# Designing a minibinder against a Streptomyces sigma factor

The target is a sigma-70 family RNA polymerase sigma factor from Streptomyces, or possibly one domain of it. The site is mostly helical, with aromatic and aliphatic side chains lying among polar and charged ones.

Target sequence: MPLVGFLIKAGASRQDAEDSAQNAFVALAKSWRDVGHPNPWLRKTAFRMWLKLVHRIRPDELTDQIPERAEGDHGDDVTQKLALVQLLRRLPPLQRTVMAFDIDGCTPSETAEALDVPAANVRQNLRRARARLERLLDEDEGGQR

Starting binder, 63 residues: PPMTPDDMSDDELAELFRFAYRELGGDARLLRGQLDHMSDETVERLRRRFPEEMERILAAPPA

Modelled complex:
């Protein structure tokens, strides 16, 4: 499930991801004629609905709302133990988030709109995230490729 | 007022359905939840265009 998988990569539980995906499609249907690029629009909308779902109190910035994950996520949700999801969870919240958008084909400009930050900030965090993921993959495979 | 699936042409409705089906991974329960916002006529329009997919979705338990 591409959209649910996107939200799980960004850090959502499966239940919250499904609920947010449903609400995002209700919104998409209402705007279908006006949405020129439904893929990034849907990811922006679902991501923002997920943040609203998990935060009843609204901080000043969207990036401040991105949940920080504790190491060793609690619970028995084996669907969130996929290797990619576990790897992304080892990133700082903003780096994990921009990687989730990038993996799903959103441009840095589209991601910047979704997060309400400058595109340069997204590109910087993508570079940092890719470098960190590369090191993590090398460490997990014994360091030599 | 906001657009609804009932207001869409057959082509618009088909494009929305294809997109939702792909993005929800063909999950009958999640897709059934989207159909609850549509009239019986609109559901029938989808059944004519996507008979196999709609049979599977409509067999799922109601939301």
């Amino acid at each position: 499930m591409p959209l649910v998988g996107f939200l799980i990569k960004a850090g959502a539980s499966r239940q919250d991801a499904e609920d947010s995906a449903q609400n995002a499609f209700v919104a998409l249907a209402k705007s279908w004629r006006d949405v020129g690029h439904p893929n990034p629009w849907l990811r922006k909308t679902a991501f923002r609905m997920w943040l609203k779902l998990v935060h009843r109190i609204r901080p000043d910035e969207l990036t401040d709302q991105i949940p920080e994950r504790a190491e060793g996520d609690h619970g028995d949700d084996v669907t969130q133990k996929l290797a990619l999801v576990q790897l992304l969870r080892r990133l700082p919240p903003l780096q994990r988030t921009v990687m989730a958008f990038d993996i799903d084909g959103c441009t840095p400009s589209e991601t910047a709109e979704a997060l309400d930050v400058p595109a340069a900030n997204v590109r910087q965090n993508l570079r940092r995230a890719r470098a960190r993921l590369e090191r993590l993959l090398d460490e997990d495979e014994g360091g030599q490729r | 007022p906001p657009m609804t699936p009932d207001d869409m042409s057959d082509d618009e409705l088909a494009e929305l359905f294809r997109f939702a089906y792909r993005e929800l991974g063909g999950d009958a329960r999640l897709l059934r939840g989207q159909l609850d916002h549509m009239s019986d006529e609109t559901v029938e329009r989808l059944r004519r265009r996507f008979p196999e997919e709609m049979e599977r979705i409509l067999a799922a338990p109601p939301a």

All structures and outcomes here are computed predictions, and none has been checked by experiment. Each round makes one or more substitutions in the running best, initially the starting binder, and is compared with it.

## The second helix and the N-terminal loop

Round 1 changes leucine 30 to phenylalanine in the binder's second helix. According to the prediction, this makes the binder far worse at holding the target. The leucine rests against target Met1, Glu18 and Gln22, and its backbone hydrogen-bonds to Gln22. The ring keeps those neighbours and adds target Ala21, but the backbone bond goes. Binder Gln34 also loses a hydrogen bond to target Gln22 while gaining contact with target Phe25. The extra bulk may disturb the polar fit around Gln22.

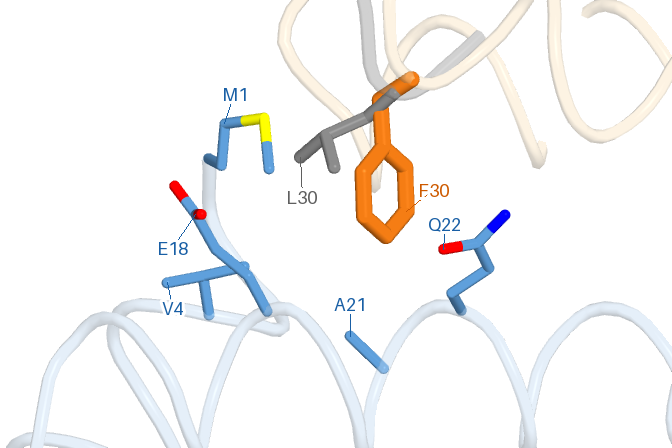
Leucine 30 to phenylalanine near target Met1, Glu18, Ala21 and Gln22, with the old side chain gray, the new one orange and target residues blue. The close-ups each come from a single predicted structure, whose polar contacts are dashed; a bond that most other predictions lack is treated as absent in the text.

Round 2 changes methionine 3 to tyrosine and proline 5 to isoleucine in the binder's N-terminal loop. The variant is predicted to bind about as well as the running best. Tyr3 stays against target Lys30 and Arg33, trading a backbone bond with Lys30 for hydrogen bonds to the target backbone at Trp32 and Arg33. Ile5 only grazes target Ala29, where the proline sat, and binder Met8 leaves it too. Gains and losses may cancel, and neither substitution is kept.

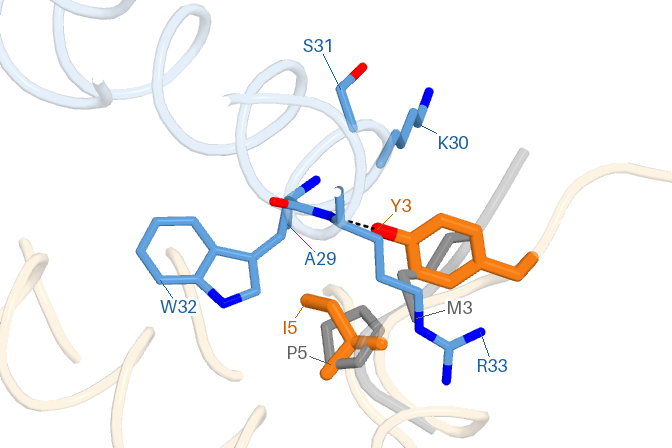
Methionine 3 to tyrosine and proline 5 to isoleucine, with target Ala29, Lys30, Trp32 and Arg33.

## The first helix and its flanking loops

Round 3 changes leucine 24 to glutamate in the first helix. The variant is expected to bind far less tightly than the running best. The leucine lies against target Phe25, whereas the variant cannot be placed reliably on the target, so its contacts are unknown. A plausible cause is the cost of stripping water from a charge beside a hydrophobic ring.

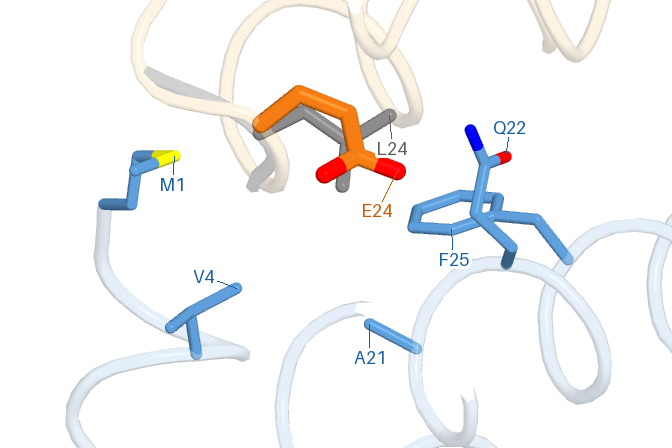
Leucine 24 to glutamate, overlaid on the earlier design's pose, near target Met1, Val4, Ala21 and Phe25.

Round 4 changes methionine 3 to glutamine and, in the first helix, glutamate 15 to phenylalanine. If both are made, predicted binding is worse. Gln3 keeps the methionine's neighbours but exchanges the backbone bond with target Lys30 for a bond to the backbone of target Arg33. Phe15 settles against target Trp32, which the glutamate hardly reached, while binder Phe19 loses that tryptophan. Binder Glu12 loses its packing against target Arg33, and binder Gln34 a bond to target Gln22, although binder Glu23 gains target Leu3. The new ring may displace a useful contact, but neither substitution is isolated.

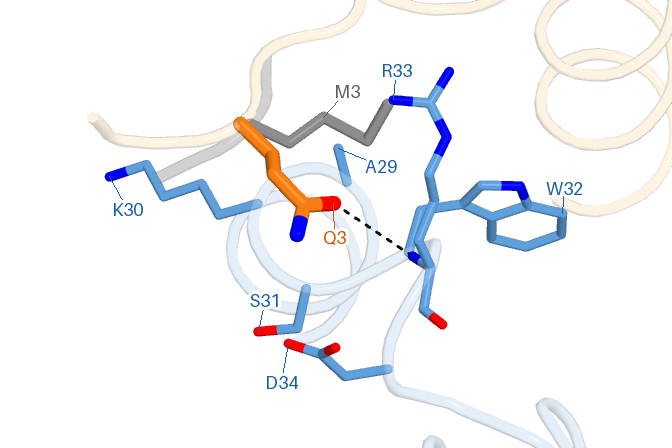
Methionine 3 to glutamine, with target Ala29 through Asp34.

Round 5 changes leucine 16 to phenylalanine in the first helix. Honestly, the modelled mutant looks like an improvement. The leucine touches target Leu28, Ala29 and Trp32. The phenylalanine keeps them and extends to target Phe25, which binder Gln34 now also meets. The larger ring probably fills the hydrophobic surface between the target's aromatics more completely. This design becomes the running best.

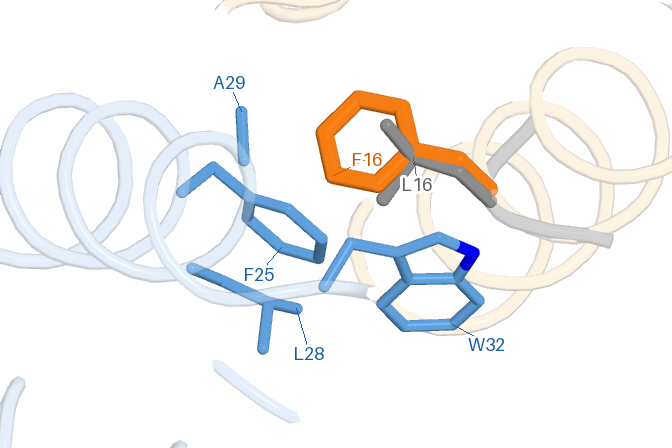
Leucine 16 to phenylalanine, with target Phe25, Leu28, Ala29 and Trp32.

Round 6 changes glycine 25 to valine in the loop after the first helix, and arginine 29 to tyrosine in the second. According to the prediction, the variant binds far worse than the running best. Val25 gains a backbone bond with target Met1, which the glycine only brushed. Tyr29 gives up the salt bridge to target Glu18 and finds no steady partner, while binder Asp27 now sits near that like charge. Binder Leu30 also loses target Met1 and its bond to target Gln22. Poorer electrostatics could explain this, as could losing a flexible glycine.

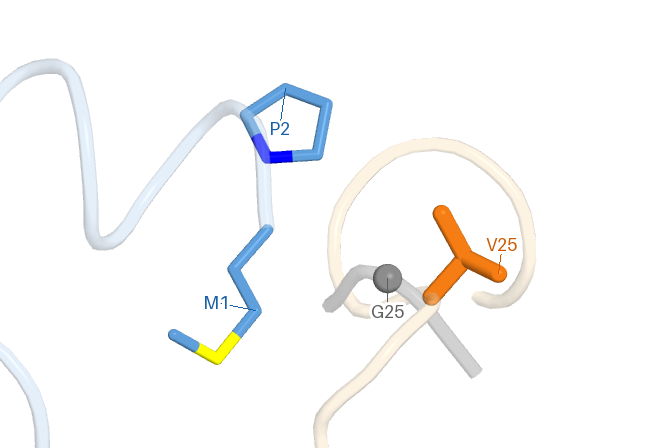
Glycine 25 to valine, with target Met1 and Pro2.

Round 7 changes phenylalanine 19 to tryptophan and alanine 20 to isoleucine in the first helix. According to the prediction, the pair makes the binder no better or worse at holding the target. Trp19 keeps target Trp32 and Pro38 and adds Asn39, but gives up Phe25, Leu28 and Leu42. Ile20 touches target Phe25 as the alanine did, while binder Phe16 loses it. Binder Glu12 and Glu15 now lean on target Trp32, though Glu12 loses a backbone bond to it, and binder Glu23 reaches target Leu3. The packing seems merely redistributed, and the pair is dropped.

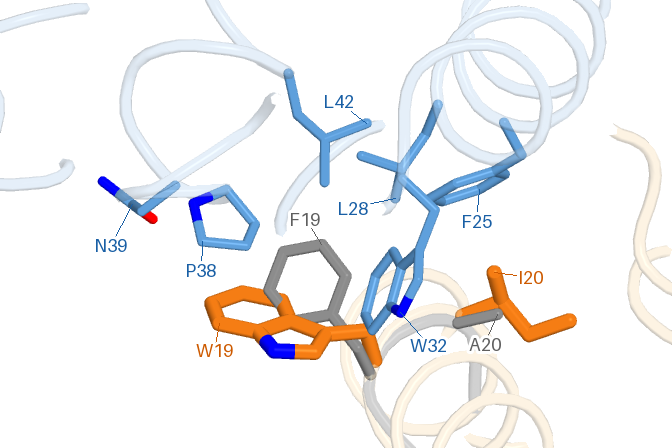
Phenylalanine 19 to tryptophan and alanine 20 to isoleucine, with target Phe25, Leu28, Trp32, Pro38, Asn39 and Leu42.

Round 8 changes phenylalanine 16 to tyrosine. The variant is expected to bind about as well as the running best. The ring keeps the same partners, and the tyrosine adds a hydrogen bond to the backbone of target Phe25. That bond may only repay the cost of taking the hydroxyl out of water. Binder Phe16 stays.

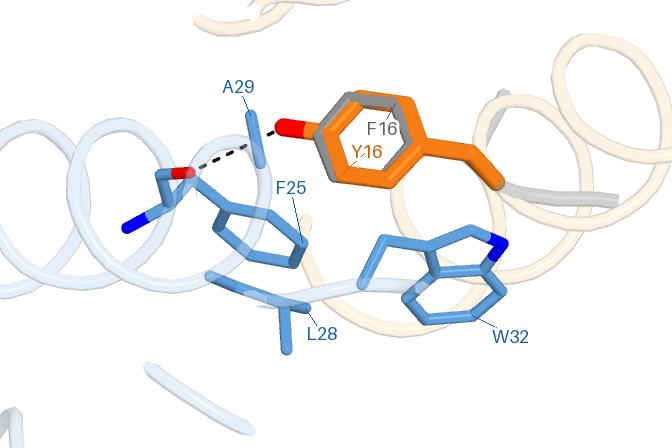
Phenylalanine 16 to tyrosine, with target Phe25, Leu28, Ala29 and Trp32.

## The edges of the site

Round 9 changes glycine 33 to glutamate in the binder's second helix. With this substitution, the binder is predicted to bind about equally well. The glycine scarcely meets target Gln22, whereas the glutamate lies against it and hydrogen-bonds to it. Water probably competes well for such a bond, and the glycine is retained.

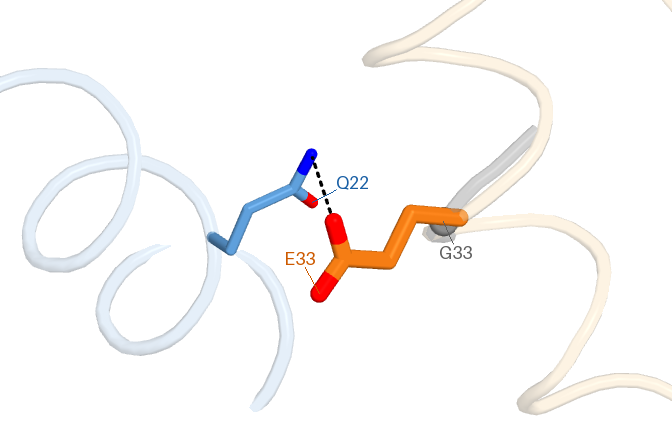
Glycine 33 to glutamate, with target Gln22.

Round 10 changes glutamate 12 to arginine and arginine 22 to methionine in the first helix. In the prediction, this mutant looks like a step backward. Arg12 keeps the backbone bond to target Trp32 but loses the packing and salt bridge with target Arg33, and binder Asp7 loses its backbone bond to that arginine. Binder position 22 only skims target Pro2 either way. The contacts point toward the charge reversal, although it is not tested alone.

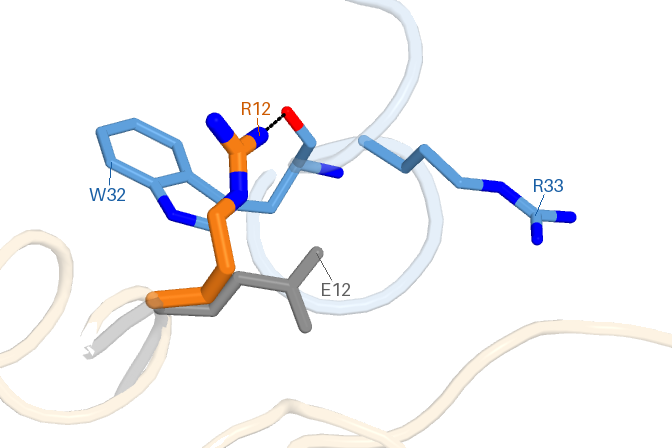
Glutamate 12 to arginine, with target Trp32 and Arg33.

Round 11 changes glutamate 15 to glutamine. According to the prediction, the variant binds much like the running best. The neutral amide rests on target Trp32, which the glutamate only grazed, but extra contact from this position apparently adds little. It is not carried forward.

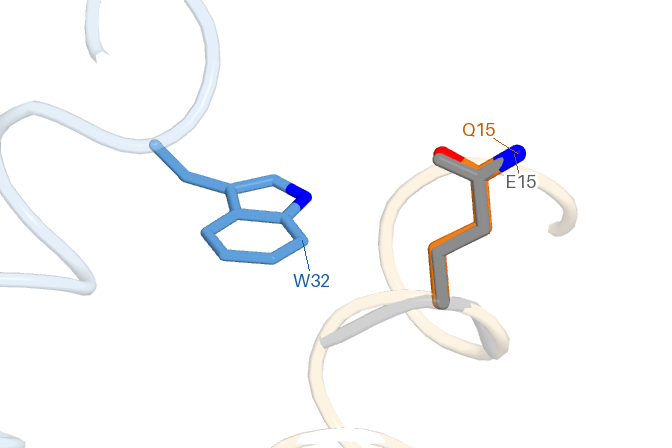
Glutamate 15 to glutamine, with target Trp32.

## The aromatic patch and its charged neighbours

Round 12 changes methionine 8 to phenylalanine in the N-terminal loop and alanine 20 to methionine in the first helix. According to the prediction, the pair makes the binder better at holding the target. The partners are unchanged: target Ala29 and Trp32 for position 8, and target Phe25 for position 20. Larger side chains may cover them more fully, but the contacts alone don't explain the gain or say which substitution supplies it. Both enter the running best.

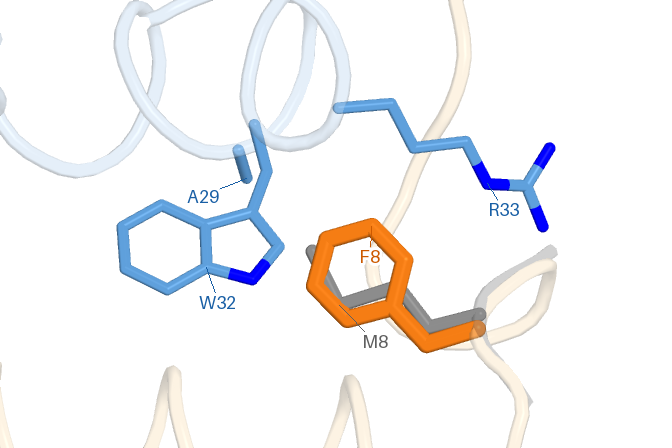
Methionine 8 to phenylalanine, with target Ala29, Trp32 and Arg33.

Round 13 changes glutamate 12 to aspartate and glutamate 23 to alanine in the first helix. The variant is predicted to bind far less avidly than the running best, and it has no dependable bound arrangement. Beforehand, binder Glu12 pairs with target Arg33, while binder Glu23 hydrogen-bonds to the backbone of target Leu3, touches target Phe25 and Leu42, and pairs with target Arg43. Aspartate has a shorter reach and alanine has no carboxylate, so anchors at both ends of the helix may weaken together.

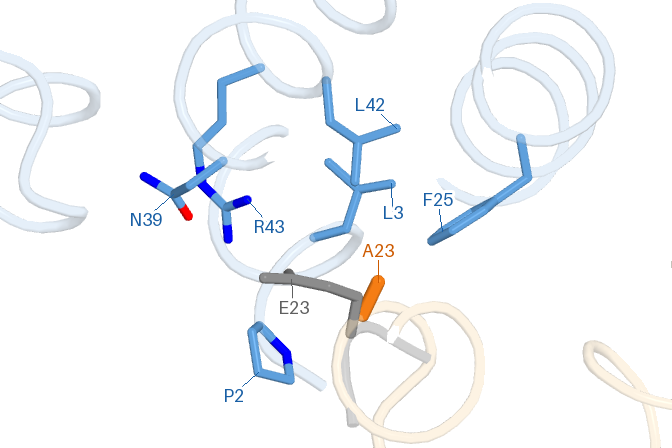
Glutamate 23 to alanine, overlaid on the earlier design's pose, near target Leu3, Phe25, Leu42 and Arg43.

Round 14 changes phenylalanine 16 to glycine and arginine 29 to phenylalanine. The variant is expected to bind far less tightly than the running best. Gly16 abandons target Phe25, Leu28 and Ala29 and hardly reaches Trp32. Phe29 loses the salt bridge with target Glu18 and only brushes target Gln22. Binder Glu15 gains contact with target Trp32, while binder Glu12 loses its backbone bond there. A packing gap, a less stable helix and the missing charge pair could all contribute.

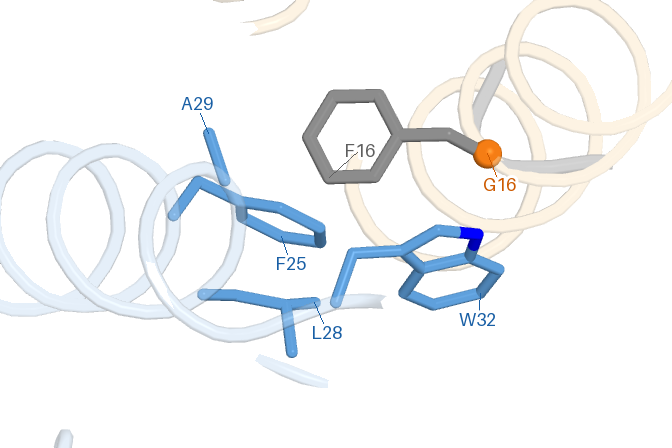
Phenylalanine 16 to glycine, with target Phe25, Leu28, Ala29 and Trp32.

## The N-terminal loop beside target Ala29

Round 15 changes phenylalanine 8 to histidine. If this is made, the binder is predicted to bind worse. His8 touches target Arg33 in place of Ala29 and Trp32. Nearby, binder Pro2, Met3 and Pro5 lose target Lys30, Arg33 and Ala29, respectively. Since both methionine and phenylalanine sit against target Ala29 and Trp32, a hydrophobic side chain here probably helps hold the loop down.

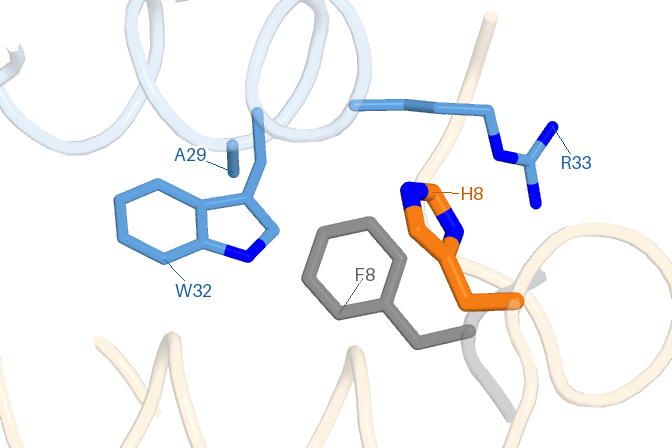
Phenylalanine 8 to histidine, with target Ala29, Trp32 and Arg33.

Round 16 changes methionine 3 to tryptophan and glutamate 12 to glutamine. Honestly, the modelled mutant looks like a step backward. Trp3 leaves target Lys30 and Arg33 for a glancing contact with Ala29. Gln12 keeps the backbone bond to target Trp32 and still lies against Arg33, but cannot form the salt bridge. Either loss could be responsible.

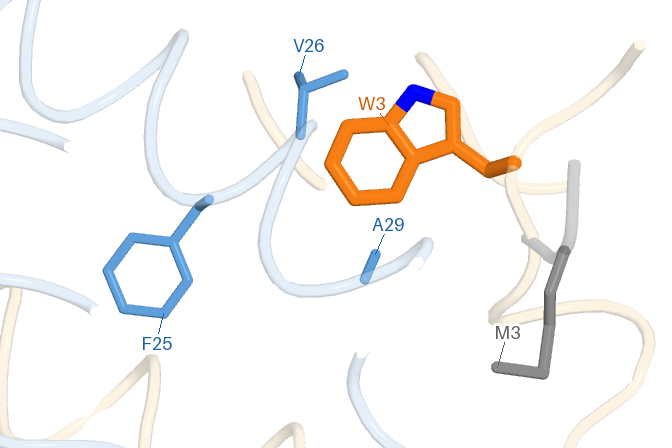
Methionine 3 to tryptophan, with the old binder overlaid on the new pose, near target Phe25, Val26 and Ala29.

## The whole interface

The overall best is the round 12 design, carrying leucine 16 to phenylalanine, methionine 8 to phenylalanine and alanine 20 to methionine. It is predicted to bind far better than the start, and its interface is modelled with confidence.

Final sequence: PPMTPDDFSDDELAEFFRFMYRELGGDARLLRGQLDHMSDETVERLRRRFPEEMERILAAPPA

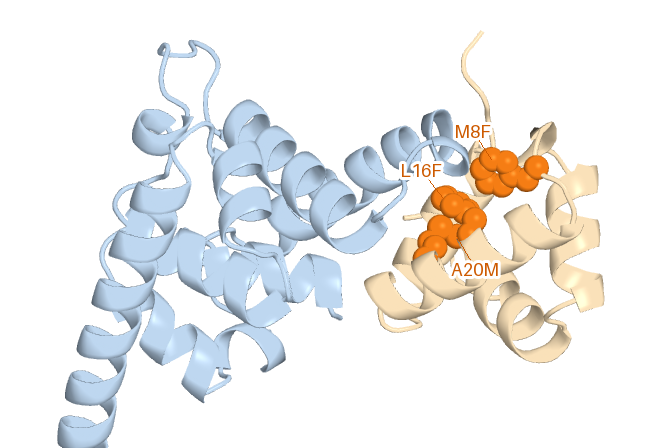
The final complex, with the target pale blue, the binder pale orange and the side chains that differ from the start as orange spheres.

The predictions favor hydrophobic coverage of target Phe25, Leu28, Ala29 and Trp32. On the binder, that means phenylalanine or tyrosine at 16, an aromatic ring at 19, leucine at 24, and Phe8 together with Met20.

Around that core, they favor keeping binder Glu12, Glu23 and Arg29 opposite target Arg33, Arg43 and Glu18, respectively, although each was only ever changed alongside another residue. Binder Leu30 and Gln34 maintain the hydrogen bonds around target Gln22.

They argue against a negative charge at binder position 24, histidine at 8, a bulky ring at 30 and, on paired evidence, emptying position 16. Added hydrogen bonds from positions 16 and 33, or extra contact from glutamine at 15, bring no clear predicted gain.